Q: How can a nanobody grip a surface that mixes greasy and charged side chains on a helix, beside a strand offering backbone hydrogen bonds? That is the problem posed by UPF0102 protein HMPREF1628_08040 from Actinomycetaceae.

The target is: MARTHRLGQVGEDLVAEYLTGLGWQILDRNYRRRGVELDIVARDPKRGIVFVEVKTRSARGAATAWESITEQKMRFLRRGAAVWLSEHERSGSVCMDAVVVKVRGSLADIEQRKGVL

The starting nanobody is: DVQLVESGGGLVQAGGSLRLSCAASGFTISTAATYWGRQAPGKGREWVSGITENGQIIAYASSVKGRFTISRDNAKNTLYLQMNNLKPEDTALYYCAKVDVSGGRLLSYWGQGTQVTVSS

Predicted starting complex, target first:
């Protein structure tokens, strides 16, 4: 099924739309450089630049919506954030959010956790 | 020009229901991603529920799941939000939005909003 192998893309599209609904500006998506990848980079009017990790899950299993981010993953994300900030000649504190999208057929649930770093 | 006009807000007791309407003009509602958002006094904007382009996925914020239902009537070019089991924390200005892609960027067009006030 074309939709099944695009589940992650549907999740990222939904999160981008969700973030614009919060009044955020999408600055970048699927940013990739030497060994780093960022799902979404956005600007929150309140906090400034926020790096958003998207977790898309099928609701069929007992998928956990609140899986913790490992230390290794955090280092990877911080490295990617630093690369992005350097490339755009920005500095400041790194803000990281996670957004979980649970998809069940034609329905999805979206939940955001702010400041997960 | 794109216009979105919300209606159906009002004062309601906790546990009650309201149905919001969003009349769209300047575009065909079935061809665009659309959503409801809200903003409570002293708080930032909150995304409530949306329908993806071509209606394939309907999504809800976890805070309203099971209580709110988004739908649309393509013949009337109107988006709806059925709100059941309302709580005081649902008190907000509710507005609908159209998502548009321009030059690879996402843009939202919002209506003026309709006030929903839930008394305890």
């Amino acid at each position: 099924m074309a939709r099944t192998h695009r589940l992650g893309q549907v999740g990222e599209d939904l999160v981008a739309e969700y973030l614009t609904g919060l009044g955020w500006q999408i600055l970048d998506r699927n940013y990739r450089r030497r060994g780093v990848e960022l799902d979404i980079v956005a600007r929150d009017p309140k906090r400034g630049i926020v790096f958003v990790e998207v977790k898309t899950r099928s609701a069929r299993g007992a998928a956990t919506a609140w899986e913790s981010i490992t230390e290794q993953k955090m280092r990877f994300l911080r490295r990617g954030a630093a690369v992005w900030l350097s490339e755009h000649e920005r500095s400041g504190s790194v803000c990281m959010d996670a957004v979980v999208v649970k998809v069940r057929g034609s329905l999805a649930d979206i939940e955001q956790r702010k400041g997960v770093l | 020009d794109v216009q979105l006009v919300e209606s159906g807000g009002g004062l309601v007791q906790a546990g009650g229901s309201l149905r919001l309407s969003c009349a769209a003009s300047g575009f065909t509602i079935s061809t665009a991603a659309t959503y409801w958002g809200r903003q409570a006094p002293g708080k930032g904007r909150e995304w409530v529920s949306g329908i993806t382009e071509n209606g394939q996925i309907i999504a809800y914020a976890s805070s309203v799941k099971g209580r709110f239902t988004i739908s649309r009537d393509n013949a009337k070019n109107t988006l709806y939000l059925q709100m059941n089991n309302l709580k005081p924390e649902d008190t907000a200005l509710y507005y609908c939005a159209k998502v548009d892609v321009s030059g690879g960027r996402l843009l939202s067009y919002w209506g003026q909003g309709t006030q929903v006030t839930v008394s305890s």

A: All structures and binding outcomes here are computed, not measured. Numbering runs sequentially along each chain, without an antibody scheme. Each step makes replacements in the incumbent, the best binder so far.

Q: Does T52V/A59E bring about stronger binding than the start?

A: No, predicted binding weakens greatly. In CDR2, binder Thr52 and Ala59 lie against target Leu14, with Ala59 also meeting Ala108 and Ile110. The variant cannot be placed reliably. Burying a charge among those nonpolar groups is a plausible cause, though neither replacement is isolated.

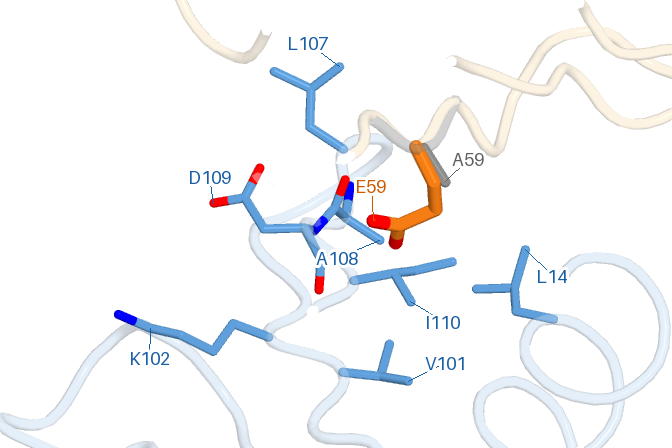
A59E is overlaid on the incumbent's pose near target Leu14, Ala108 and Ile110, with the old side chain gray, the new orange and target residues blue. In every panel, a dashed line is a polar contact in that particular model; the discussion ignores those that don't recur across predictions.

Q: How does I58F/A59I fare against the incumbent?

A: Far worse, by prediction. Binder Ile58 forms backbone hydrogen bonds with target Ser106 and Ala108 and rests against Leu107. No dependable arrangement emerges for the variant, perhaps because extra bulk crowds this strand pairing.

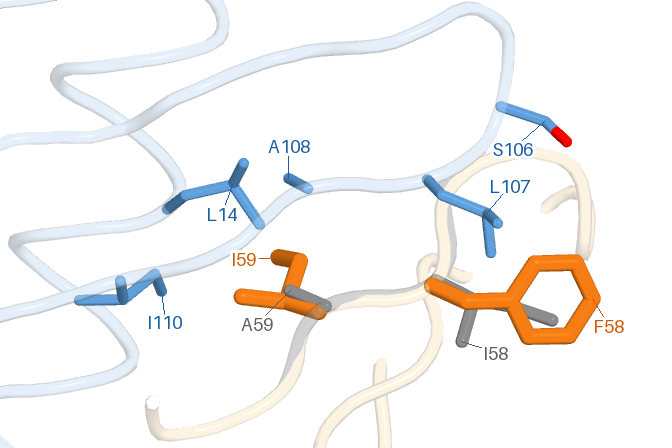
I58F/A59I is overlaid on the incumbent's pose near target Leu14, Leu107 and Ala108.

Q: Would ordering I57W/I58M give me a better binder?

A: No, a worse one is expected. Binder Ile57 sits between target Val10 and Ser106, next to the strand pairing. Tryptophan may be too large there, but the variant's placement is too uncertain to tell.

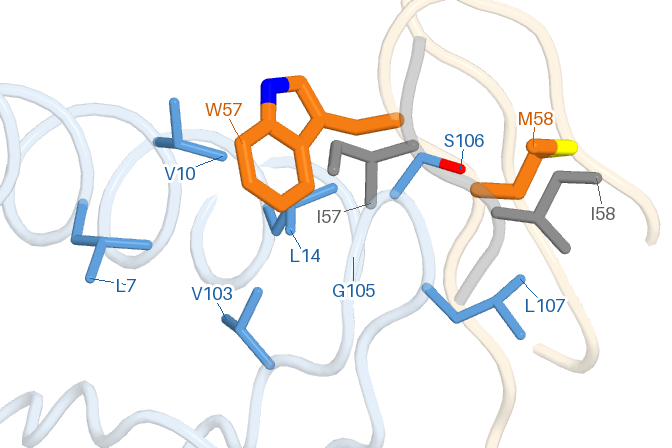
I57W/I58M is shown with target Val10, Ser106 and Leu107.

Q: Is V99L/V101Q positive, negative or null for affinity?

A: Strongly positive, as predicted, and it becomes the incumbent. In CDR3, Leu99 keeps valine's contact with target Glu17 and adds Ala16. Gln101 grazes target Asp13 and Arg29, where valine had no steady partner. Binder Tyr35 gains contact with target Glu17 and a hydrogen bond to Thr20. Better helix coverage seems to outweigh the losses: binder Tyr60's backbone bonds to target Ala108 and Ile110, and binder Leu106's contact with target Thr20.

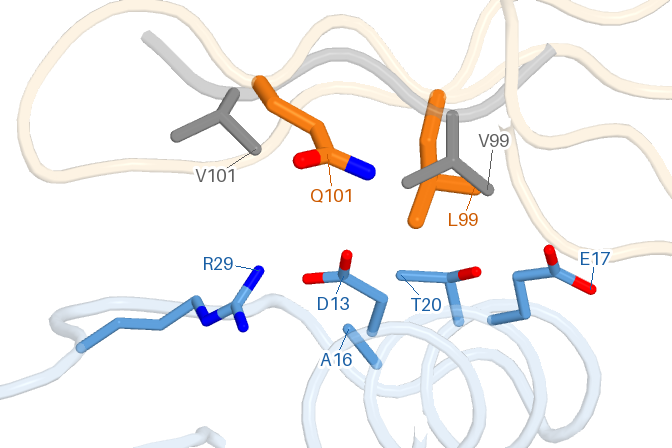
V99L/V101Q is shown near target Asp13, Ala16, Glu17 and Arg29, with the old binder overlaid on the new pose.

Q: Is T52N/I58K harmful or helpful?

A: Harmful, the prediction says. Binder Asn52 loses threonine's contacts with target Val10 and Leu14, while binder Lys58 keeps the backbone bonds but leaves target Leu107. Binder Trp47 and Tyr60 gain hydrogen bonds, and Tyr35 loses its own. Reduced nonpolar contact may tip the balance.

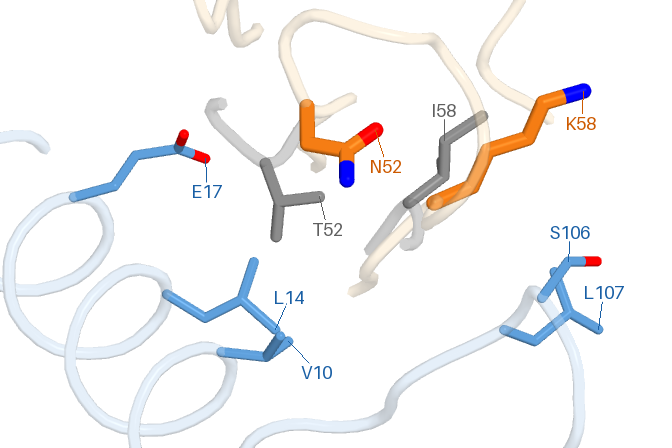
T52N/I58K is shown with target Val10, Leu14 and Leu107.

Q: Does T31Y/A59F strengthen binding?

A: No, modelled binding drops sharply. Binder Thr31 has no steady partner, whereas Ala59 nestles against target Leu14 and Ala108. The variant finds no convincing fit, and suspicion falls on forcing a ring into a methyl group's space.

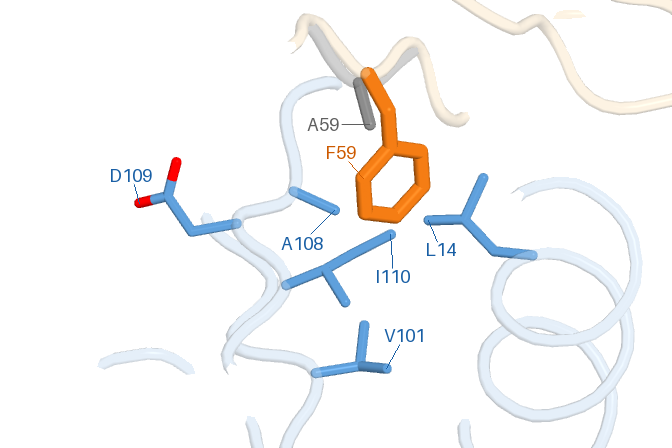
A59F is overlaid on the incumbent's pose near target Leu14, Ala108 and Ile110.

Q: How does G50S compare with the incumbent?

A: It is predicted to fare better and is carried forward. Binder Gly50 only brushes target Glu17, whereas serine hydrogen-bonds to it. Giving that carboxylate a partner probably outweighs binder Ala59's lost contact with target Leu14.

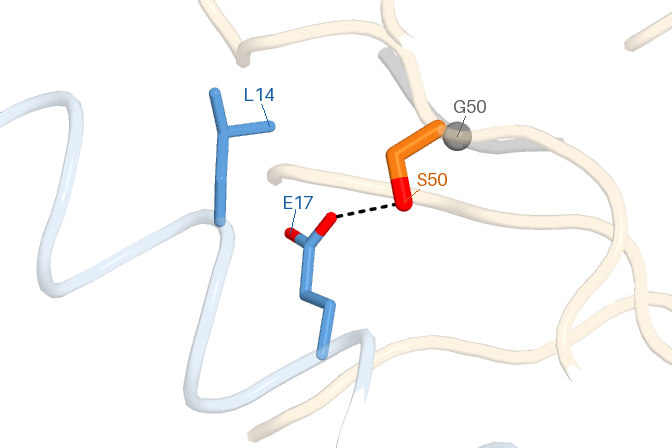
G50S is shown with target Leu14 and Glu17.

Q: Would T52L/L99V give me a better binder than I have now?

A: No, an equivalent one is predicted, so the incumbent stays. Binder Leu52 meets target Leu14 as threonine does. Binder Val99 merely skims target Glu17 and Thr20, giving up leucine's packing against Ala16 and Thr20. Gains elsewhere, including binder Ala59 returning to target Leu14, may compensate.

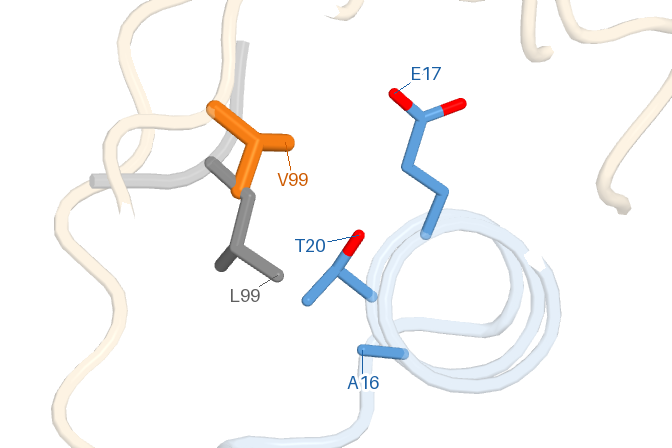
L99V is shown with target Ala16, Glu17 and Thr20.

Q: How would you rate S108I for affinity?

A: Strongly negative, as computed. Binder Ser108 lightly touches target Thr20. With isoleucine the nanobody docks differently, and this residue bonds to target Ala108 backbone to backbone and leans on Ile110. The added greasy group may favor a competing, poorer arrangement.

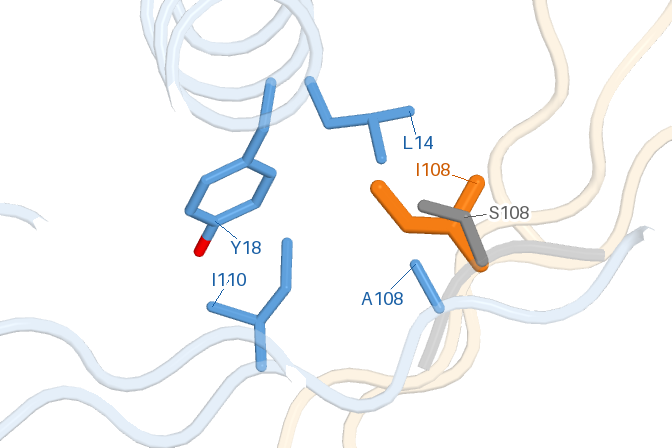
S108I is shown near target Ala108 and Ile110, with the old binder overlaid on the new pose.

Q: Does I58K/S102E help or harm?

A: Neither, by prediction, and it is not kept. Binder Lys58 retains the backbone bonds without touching target Leu107, and binder Ile57 loses target Val10 and Ser106. Binder position 102 has no steady contact either way. The backbone at 58 may matter more than its side chain.

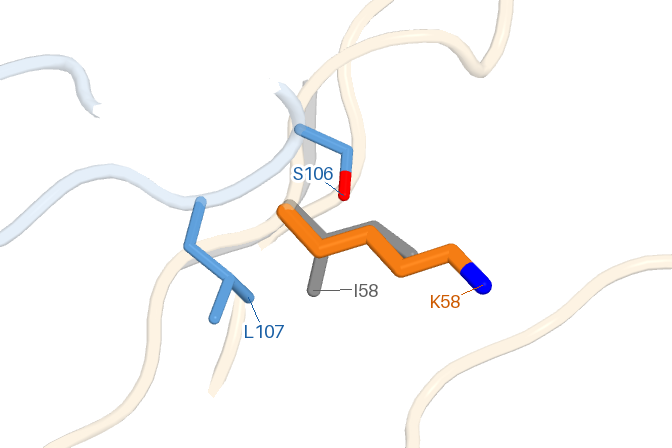
I58K is shown with target Ser106 and Leu107.

Q: Does I57R/I58K bring stronger binding?

A: No, predicted binding is much weaker, with no trustworthy placement. Since Lys58 is tolerated in the previous step, the likelier culprit is binder Arg57, which puts a long, charged chain where isoleucine meets target Val10 and Ser106.

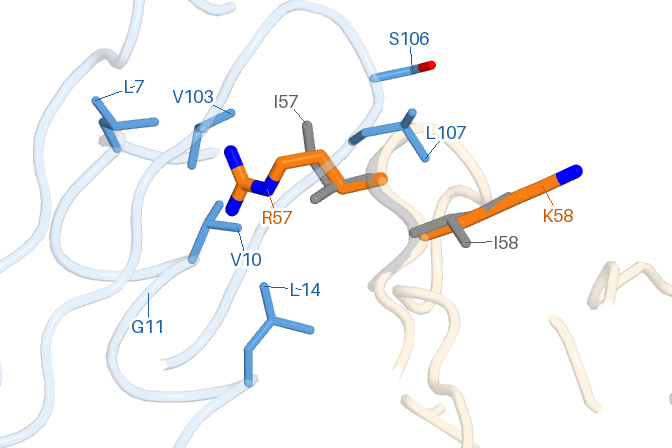
I57R/I58K is overlaid on the incumbent's pose near target Val10, Ser106 and Leu107.

Q: How does I57N/I58F fare?

A: Far worse in the predictions, and its contacts cannot be resolved. Polar asparagine may cover target Val10 poorly, and phenylalanine may sit awkwardly beside target Leu107. Their effects cannot be separated.

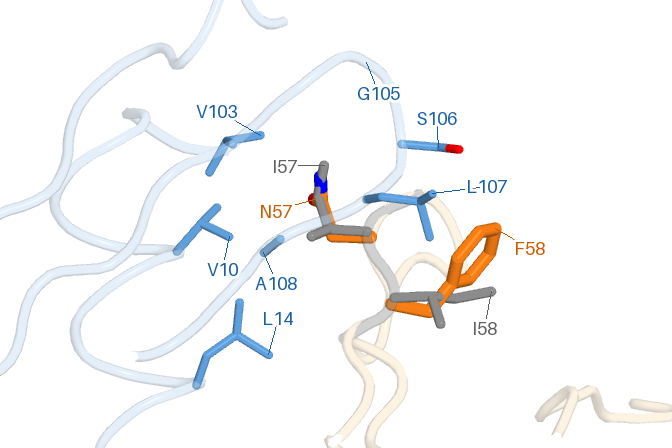
I57N/I58F is overlaid on the incumbent's pose near target Val10, Ser106 and Leu107.

Q: Would T34L/I58P be a better binder to order?

A: No, a much worse one is expected, lacking a reliable docking position. Proline has no amide hydrogen, so it probably disrupts pairing with target Ser106 and Ala108. Enlarging binder Thr34, which just reaches target Glu17, could also contribute.

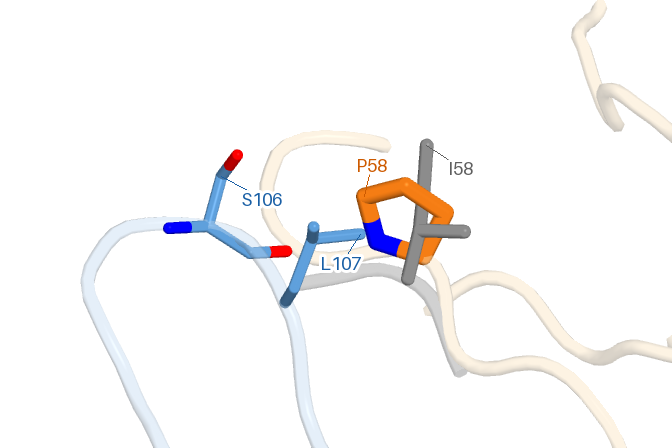
I58P is overlaid on the incumbent's pose near target Ser106 and Leu107.

Q: Is R105N positive, negative or null?

A: Null for predicted affinity, so arginine stays. Neither side chain at binder position 105 holds a steady target contact in this comparison, which may explain the indifference.

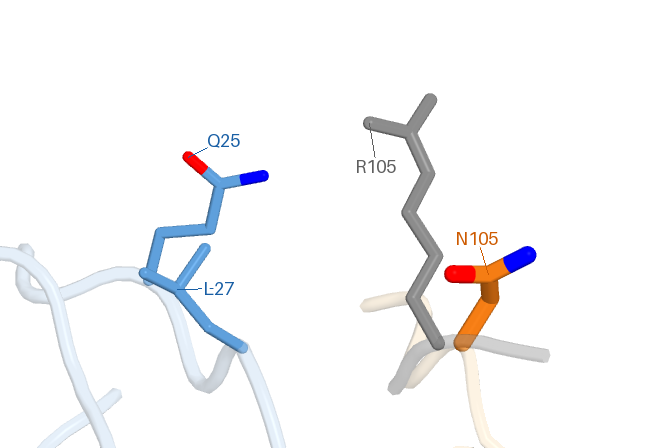
R105N is shown with target Gln25 and Leu27.

Q: Is I57N/L106D harmful or helpful?

A: Very harmful, as modelled. Binder Ile57 covers target Val10 and Ser106, and binder Leu106 lies against target Ile26 and Arg29. Making both polar plausibly strips nonpolar contact from separate patches, and no credible complex emerges.

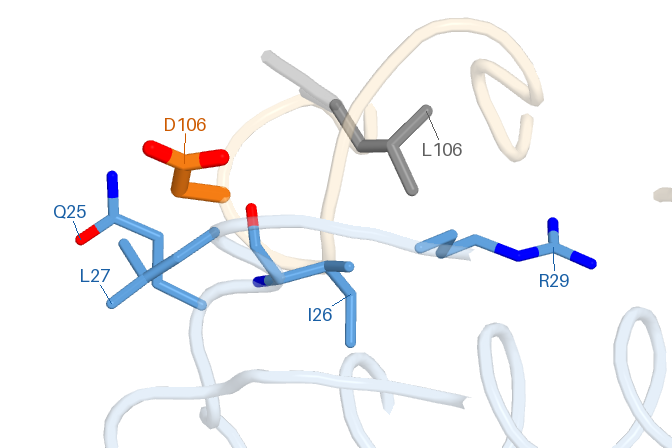
L106D is overlaid on the incumbent's pose near target Ile26 and Arg29.

Q: Does T52L/E53R bind more strongly than the incumbent?

A: Yes, stronger binding is predicted, and both replacements are kept. Binder Leu52 maintains contact with target Leu14, while Arg53 reaches target Val10, where glutamate had no steady partner. Binder Tyr35 adds a hydrogen bond to target Gly21's backbone, and binder Ala59 regains target Leu14. Arginine's long hydrocarbon stem may help, but neither replacement is tested alone.

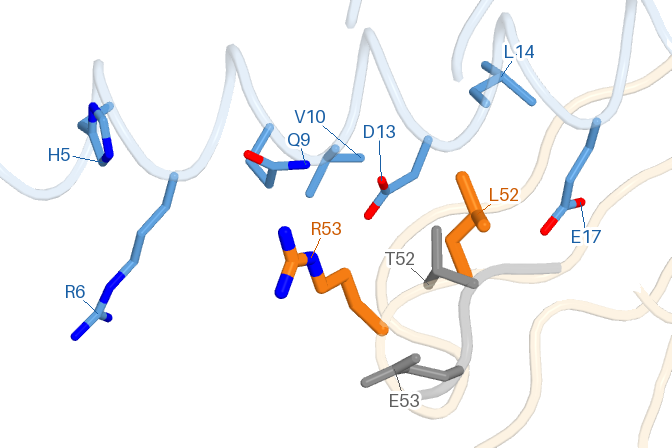
T52L/E53R is shown with target Val10, Asp13 and Leu14.

Q: Which design ranks highest overall?

A: The one carrying G50S/T52L/E53R/V99L/V101Q, predicted to bind far better than the start, with a confidently modelled interface.

Its sequence is: DVQLVESGGGLVQAGGSLRLSCAASGFTISTAATYWGRQAPGKGREWVSSILRNGQIIAYASSVKGRFTISRDNAKNTLYLQMNNLKPEDTALYYCAKLDQSGGRLLSYWGQGTQVTVSS

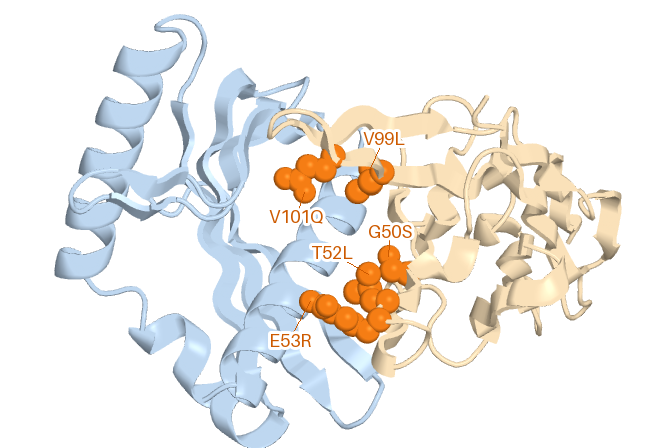
The final complex shows the target in pale blue and the binder in pale orange, with side chains that differ from the start as orange spheres.

Q: What does this target want from a binder?

A: Along the target strand, the predictions favor backbone pairing through binder position 58, flanked by nonpolar Ile57 and small Ala59, with binder Lys65 forming a salt bridge to target Asp109. Along the helix, they favor the binder's Leu52, Arg53 and Leu99 for packing, Ser50 for a hydrogen bond to target Glu17, and its aromatic Tyr35 and Trp47. Binder Leu106 extends the contact to target Ile26.

They disfavor isoleucine at binder position 108. They also disfavor variants with bulk or charge at 59, proline or phenylalanine at 58, polar or oversized residues at 57, or aspartate at 106, although those lessons all rest on paired replacements.